Mutating a minibinder against a RidA family protein

The binder covers a patch of helix, together with neighboring loops and strands, on a RidA family protein from Bacteroidota. All structures and binding effects described here are computed predictions, not measurements.

Target sequence: MSKQIINTAHAAKPIGPYNHSVRYGNLLFTSGQIALDLNGKLIQDSIEDETHQVFKNLKAILREAGLDFNNVIKVSIFLKHMSDFEVVNSVYGKYFKSDTAPARETVQVAKLPKDVNIEISLIAGLD

Starting binder: GPSVDERFEMRREYVKFLRKVLKKIFAARNGLDPDDEDLLTFDELFDFQEELPDEERAEIKEEFLAEYRAR

A model of the two together, with the target as the first chain:
């Protein structure tokens, strides 16, 4: 019943008072990830590359908890520009199969940290 | 059956074991020092795992289970 803090050295360090993920019971909640690499550099060459870096960070967080994308039950996607939706969705489809894909929401926001174009958070669980 | 805490602990212990074993296999195949901290990034290590034959991945899992049960 107590929460467990789970951090990884293999995703970009938190830039504020939060952790990569928190487990409570059989559920894991990740912080929203943006496209910072392990050296703290933003990956902004294209929205495609930016989105892949976000998924790379999420993958490392899940793996540290002993999980993978098959354990994901909810995805929240925050976009600066809804015009990026098709490209983001195309990249997203490389990590999730349509018949087992998690619940999802995608919204446009006024601004994201470091003025990035995408942020994603996950809820995952055992089985 | 095992509690939720026990299931998570086993999964996390397997990830630690897997990283150690995969570094050794990669180093042996390439004539490298398995203790080199720069041998593979975390992401590269799991990409390497995906390239192993299914029977080799199964052997690694069975080795883990044997060690884990011996505790």
């Amino acid at each position: 019943m107590s929460k467990q803090i789970i951090n990884t050295a293999h995703a970009a360090k938190p830039i504020g008072p939060y952790n990569h993920s928190v487990r409570y019971g059989n559920l894991l909640f990740t912080s929203g990830q943006i496209a910072l690499d392990l050296n703290g550099k933003l990956i902004q060459d294209s929205i495609e590359d930016e989105t892949h870096q976000v998924f790379k960070n999420l993958k490392a967080i899940l793996r540290e908890a002993g999980l993978d994308f098959n354990n994901v039950i909810k995805v929240s996607i925050f976009l600066k520009h809804m015009s990026d939706f098709e490209v983001v969705n195309s990249v997203y489809g490389k990590y999730f199969k349509s018949d087992t894909a998690p619940a999802r929401e995608t919204v446009q926001v006024a601004k994201l940290p470091k003025d990035v174009n995408i942020e994603i958070s996950l809820i995952a669980g055992l089985d | 059956g095992p509690s939720v805490d026990e299931r998570f602990e086993m999964r996390r212990e397997y990830v630690k074991f897997l990283r150690k074993v995969l570094k050794k296999i990669f180093a042996a195949r390439n004539g490298l020092d398995p203790d080199d901290e720069d041998l593979l990034t975390f992401d590269e290590l799991f990409d390497f795992q995906e390239e192993l034959p299914d029977e080799e991945r199964a052997e690694i899992k069975e080795e883990f289970l044997a060690e884990y049960r011996a505790r």

The binder's first helix lies against target R23, G25, N26, E64 to L67, L126 and D127, and reaches H10. Its second helix meets target H10, K56, A60 and R63. Each mutant is made from the running best, initially the starting binder, and compared with it.

Q: Does R to Q at position 7 retain, exceed or fall short of the predicted binding of the running best?

A: It roughly retains it. On the first helix, R7 rests against target L126 and forms a salt bridge with D127. Glutamine keeps only the L126 contact, so the charge pair appears dispensable. The running best keeps R7.

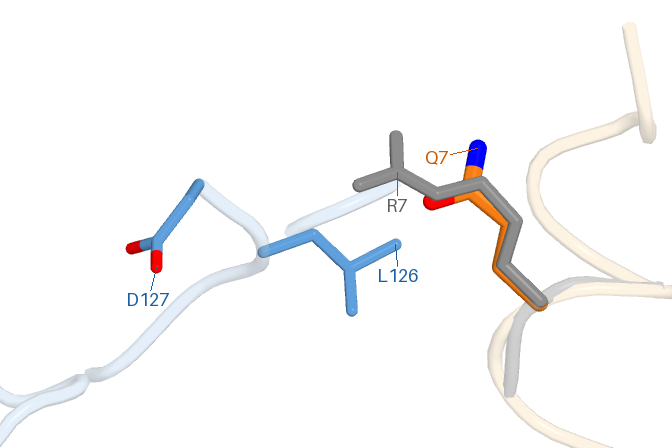
R to Q at position 7, with the old side chain gray, the new one orange, and target L126 and D127 blue. The close-ups each come from a single predicted structure, whose polar contacts are dashed; the text follows the consensus of the predictions, so the two can differ.

Q: Is F to V at position 8 expected to hurt binding?

A: Yes, badly. F8, on the first helix, nestles among target R23, N26, L67 and L126, whereas the mutant cannot be placed reliably on the target. Valine is probably too small to fill this partly hydrophobic site. F8 stays.

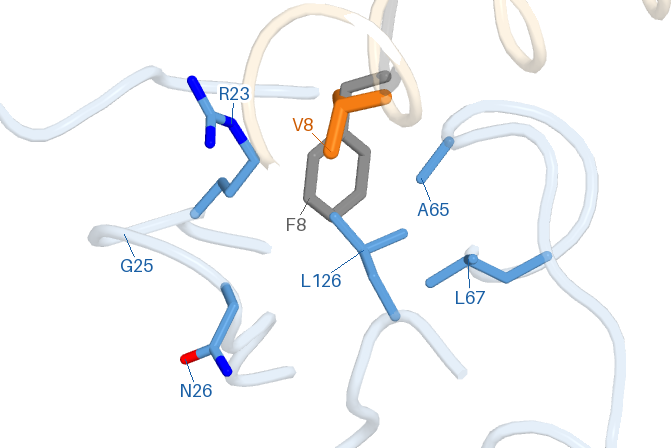
F to V at position 8, with target R23, N26, L67 and L126.

Q: With V to E at position 4, is predicted binding increased, decreased or unchanged?

A: Greatly decreased. V4, early in the first helix, lies against the target loop at G25 and N26. With glutamate, no dependable binding arrangement emerges, perhaps because a charge is costly to bury against that loop. V4 stays.

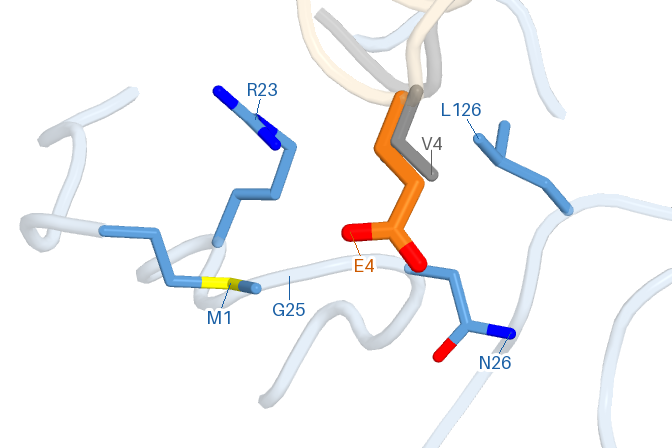
V to E at position 4, with target G25 and N26.

Q: Would R to N at position 12 plus V to Q at position 15 tighten or loosen the modelled grip?

A: Loosen it. On the first helix, R12 hydrogen bonds to the backbone of target E64 and touches A65, while V15 only grazes target R63 and G66. The mutant's placement is uncertain. Asparagine may be too short for that hydrogen bond, but either mutation could be responsible, and neither is kept.

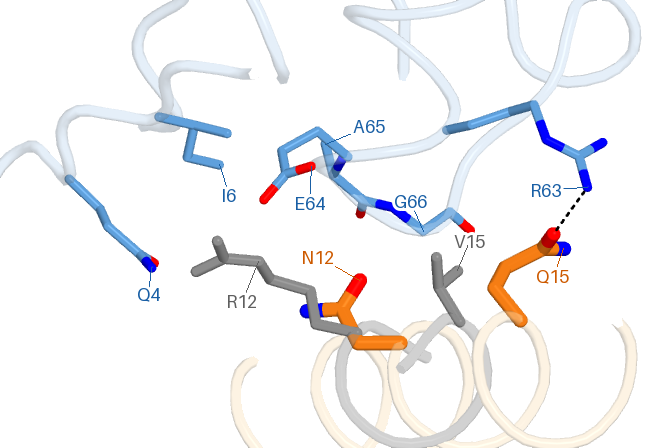
R to N at position 12 and V to Q at position 15, with target R63 to G66.

Q: Does D to E at position 43 match, exceed or fall short of the running best in predicted binding?

A: It about matches it. D43, on the second helix, touches target K56. The longer glutamate keeps that contact and makes a salt bridge with the lysine, which may be worth little where water competes for both charges. D43 stays.

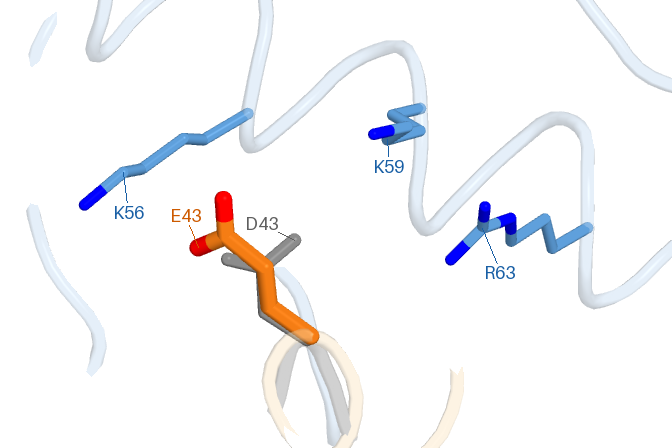
D to E at position 43, with target K56, K59 and R63.

Q: Before F to Y at position 42 goes on an order sheet, is it predicted to hurt binding?

A: No, it helps. On the second helix, F42 contacts target H10, A60 and R63, and tyrosine keeps H10 and R63. Elsewhere, binder R12 gains a salt bridge with target E64, and binder V15 settles against target R63. Tyrosine preserves the ring while adding a hydroxyl, and the benefit may come from a small shift in how the binder sits. This mutant becomes the running best.

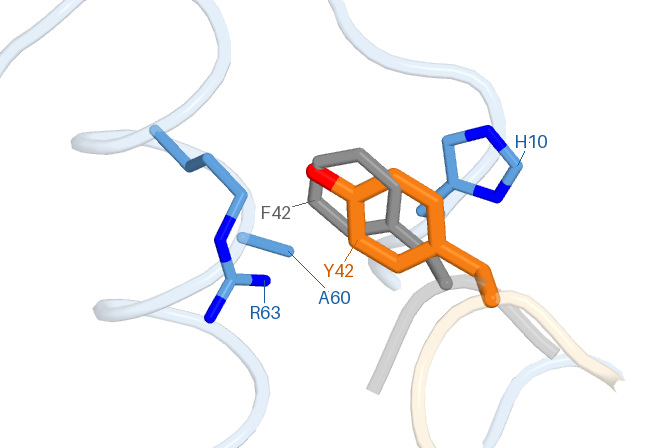
F to Y at position 42, with target H10, A60 and R63.

Q: Do R to L at position 19 and F to W at position 46 leave predicted binding increased, decreased or unchanged?

A: Increased. R19, on the first helix, by now only brushes target H10, and leucine makes no lasting contact. On the second helix, W46 lies against target R63 as F46 does. Binder V15 and Y42 lose their packing with target R63, as does binder D43 with target K56. The broader ring may suit arginine's flat charged group, and leucine favors helices, but the contacts do not explain the gain and neither mutation is tested alone. Both carry forward.

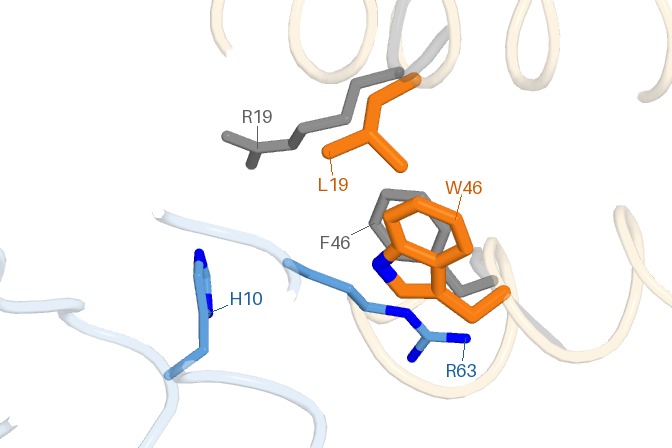
R to L at position 19 and F to W at position 46, with target H10 and R63.

Q: Would Q to H at position 49 tighten or loosen the predicted hold on the target?

A: Tighten it. Q49, on the second helix, has no consistent target contact, and histidine only skims target R63. Binder Y42 now meets target A60 and binder W46 reaches target K59, while a salt bridge between binder D43 and target K56 is lost. The benefit may be indirect, through better seating of the two aromatic side chains. H49 joins the running best.

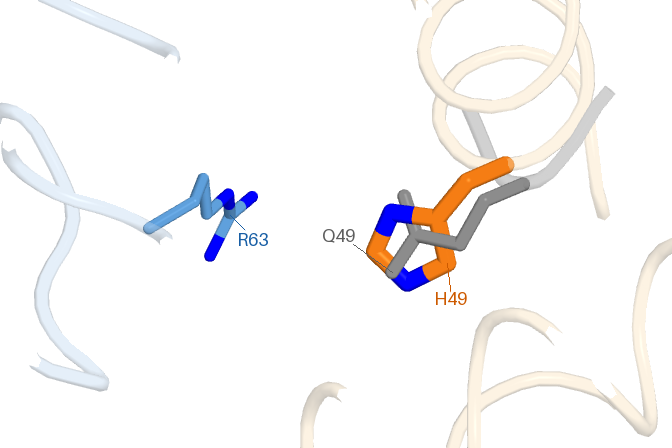
Q to H at position 49, with target R63.

Q: Does R to V at position 11 with R to K at position 12 retain, exceed or fall short of the running best's computed binding?

A: It falls far short. On the first helix, R11 hydrogen bonds to the backbone of target G66 and lies along G66, L67 and L126. Binder R12 holds target E64 by both backbone and side chain. The mutant finds no convincing position, even though lysine preserves one positive charge. The two effects cannot be separated, and both arginines stay.

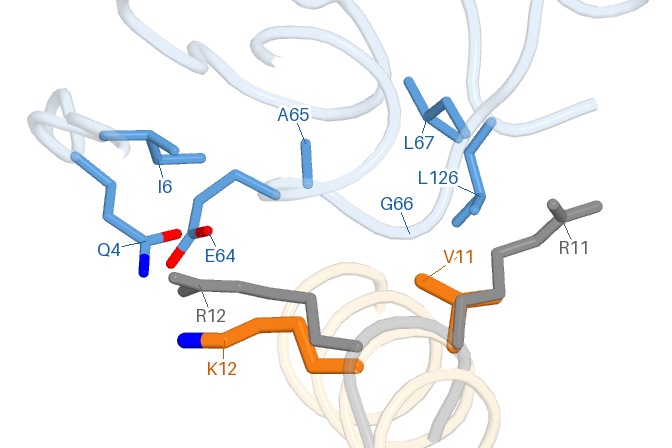
R to V at position 11 and R to K at position 12, with target E64 to L67 and L126.

Q: Is binding expected to suffer from R to A at position 12 together with Y to E at position 42?

A: Yes, severely. Binder R12 engages target E64 and A65, and binder Y42 covers target H10 and A60. The mutant has no reliable fit. Losing arginine's polar contacts, losing the ring, or both could account for this, and neither mutation is kept.

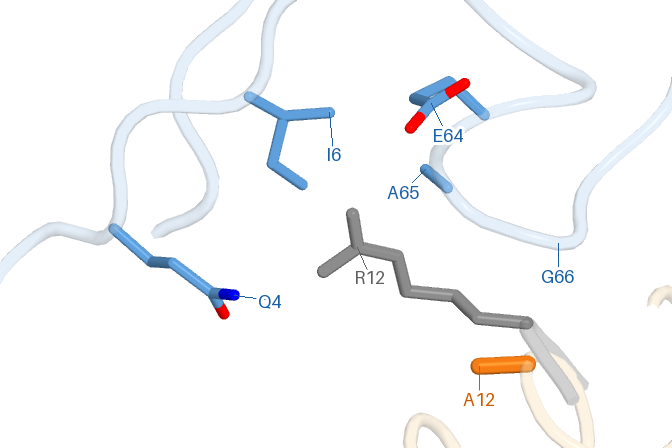
R to A at position 12, with target E64, A65 and G66.

Q: After F to W at position 8, is computed binding increased, decreased or unchanged?

A: Sharply decreased. Tryptophan keeps phenylalanine's partners, adds target L27 and A65, and hydrogen bonds to the backbone of target G25. Binder V15 gains target G66 and binder D43 pairs with target K56, while binder V4 loses target N26. These mostly added contacts do not explain the result, though the larger ring may strain a site that fits phenylalanine. F8 stays.

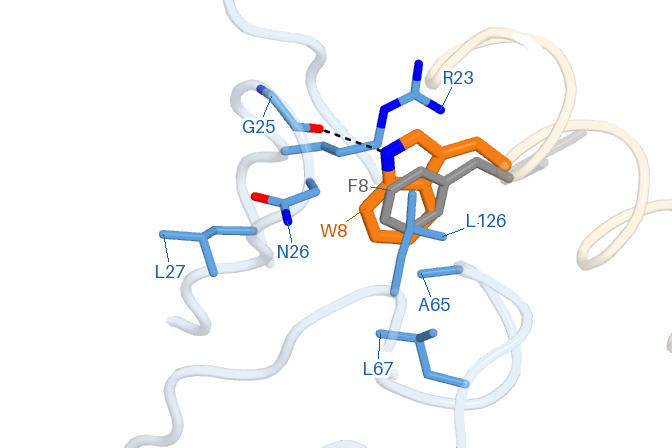
F to W at position 8, with target R23, G25, N26, L27, A65, L67 and L126.

Q: Would R to N at position 11 tighten or loosen the modelled grip?

A: Neither, likely. Asparagine still touches target G66 but gives up the backbone hydrogen bond and the contacts with L67 and L126. Binder R7 loses its salt bridge to target D127, while binder V15 gains target R63 and G66, which may compensate. The running best keeps R11.

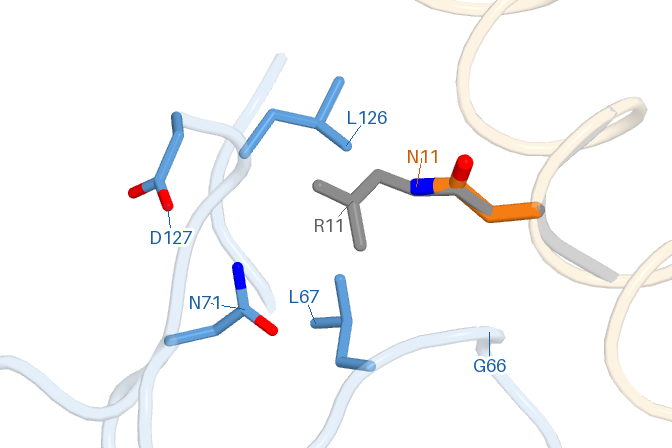
R to N at position 11, with target G66, L67, L126 and D127.

Q: Does F to L at position 8 plus E to P at position 50 match, exceed or fall short of the running best's predicted binding?

A: It falls far short. Binder F8 sits by target L67 and L126, whereas E50, on the second helix, scarcely reaches target R63. No trustworthy complex emerges for the mutant. Leucine lacks the flat ring and proline can disrupt a helix, so either could be at fault. Both are dropped.

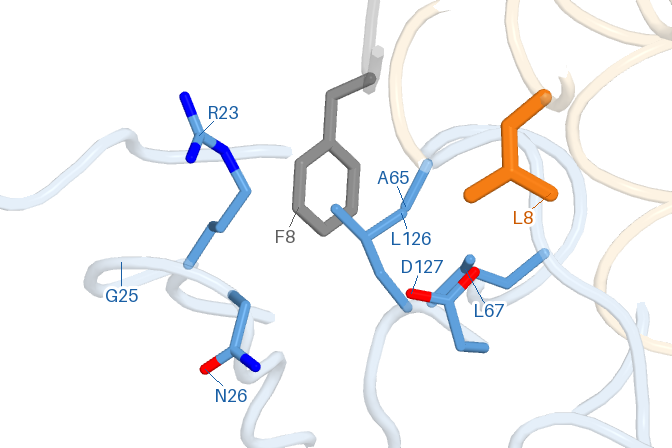
F to L at position 8, overlaid on the earlier design's pose, with target R23, N26, L67 and L126.

Q: Are D to W at position 5 and F to K at position 8 together predicted to hurt binding?

A: Yes, greatly. D5, on the first helix, forms a salt bridge with target R23, which binder F8 also touches. The mutant's position is unresolved. Tryptophan cannot replace the charge pair, and lysine would bring a positive charge near that arginine and the target's leucines, so both may contribute. Neither is kept.

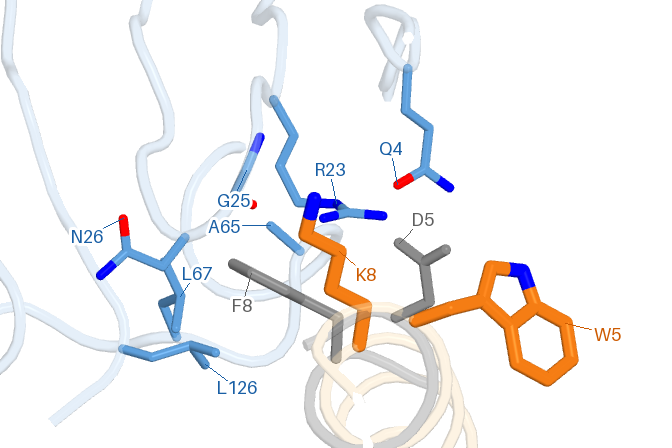
D to W at position 5 and F to K at position 8, overlaid on the earlier design's pose, with target R23, N26, L67 and L126.

Q: With Y to N at position 42, is predicted binding increased, decreased or unchanged?

A: Greatly decreased. Binder Y42 spans target H10 and A60, but asparagine reaches only H10. Since phenylalanine also serves here, the site seems to need an aromatic ring's broad surface. Y42 stays.

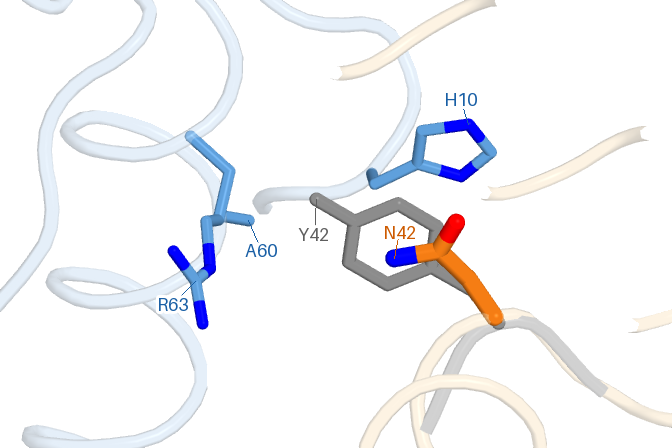
Y to N at position 42, with target H10, A60 and R63.

Q: Would R to Q at position 12 tighten or loosen the computed grip?

A: Loosen it a great deal. Glutamine keeps the backbone hydrogen bond to target E64 and the contact with A65, but loses the salt bridge. Binder Y42 also loses target A60 and binder W46 loses target K59, although binder D43 pairs with target K56. Arginine's charge and reach may help seat both helices. R12 stays.

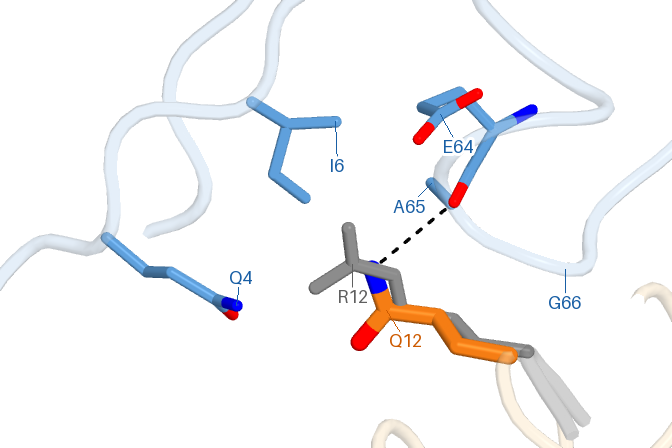
R to Q at position 12, with target E64, A65 and G66.

The best design overall carries L19, Y42, W46 and H49. It is predicted to bind far better than the starting binder, and its interface is modelled with confidence.

Final binder: GPSVDERFEMRREYVKFLLKVLKKIFAARNGLDPDDEDLLTYDELWDFHEELPDEERAEIKEEFLAEYRAR

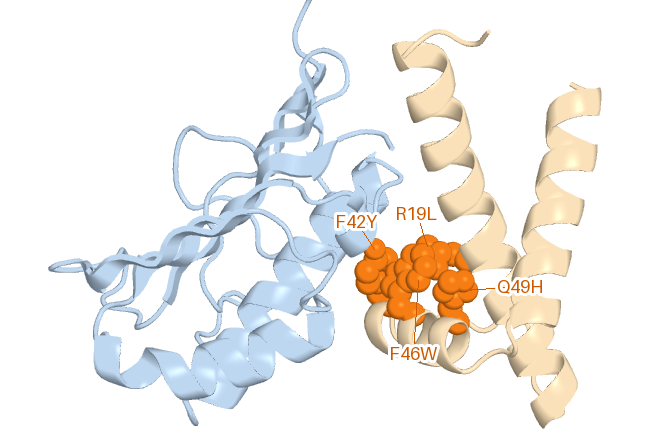
The final complex, with the target pale blue, the binder pale orange, and side chains that differ from the start as orange spheres.

On the binder's first helix, the predictions favor a small nonpolar V4 against target G25 and N26, phenylalanine at position 8 beside target L67 and L126, and arginine at position 12 to engage target E64. Binder D5 pairs with target R23 but is never tested alone, while positions 7 and 11 tolerate the neutral polar replacements tried.

On the second helix, they favor tyrosine at position 42 over target H10 and A60, histidine at position 49, and tryptophan at position 46 against target K59 and R63, though W46 is introduced only alongside L19. Either acidic side chain serves at position 43. They argue against a negative charge at position 4, a smaller or larger side chain at position 8, a small polar one at position 42, and giving up the arginine at position 12.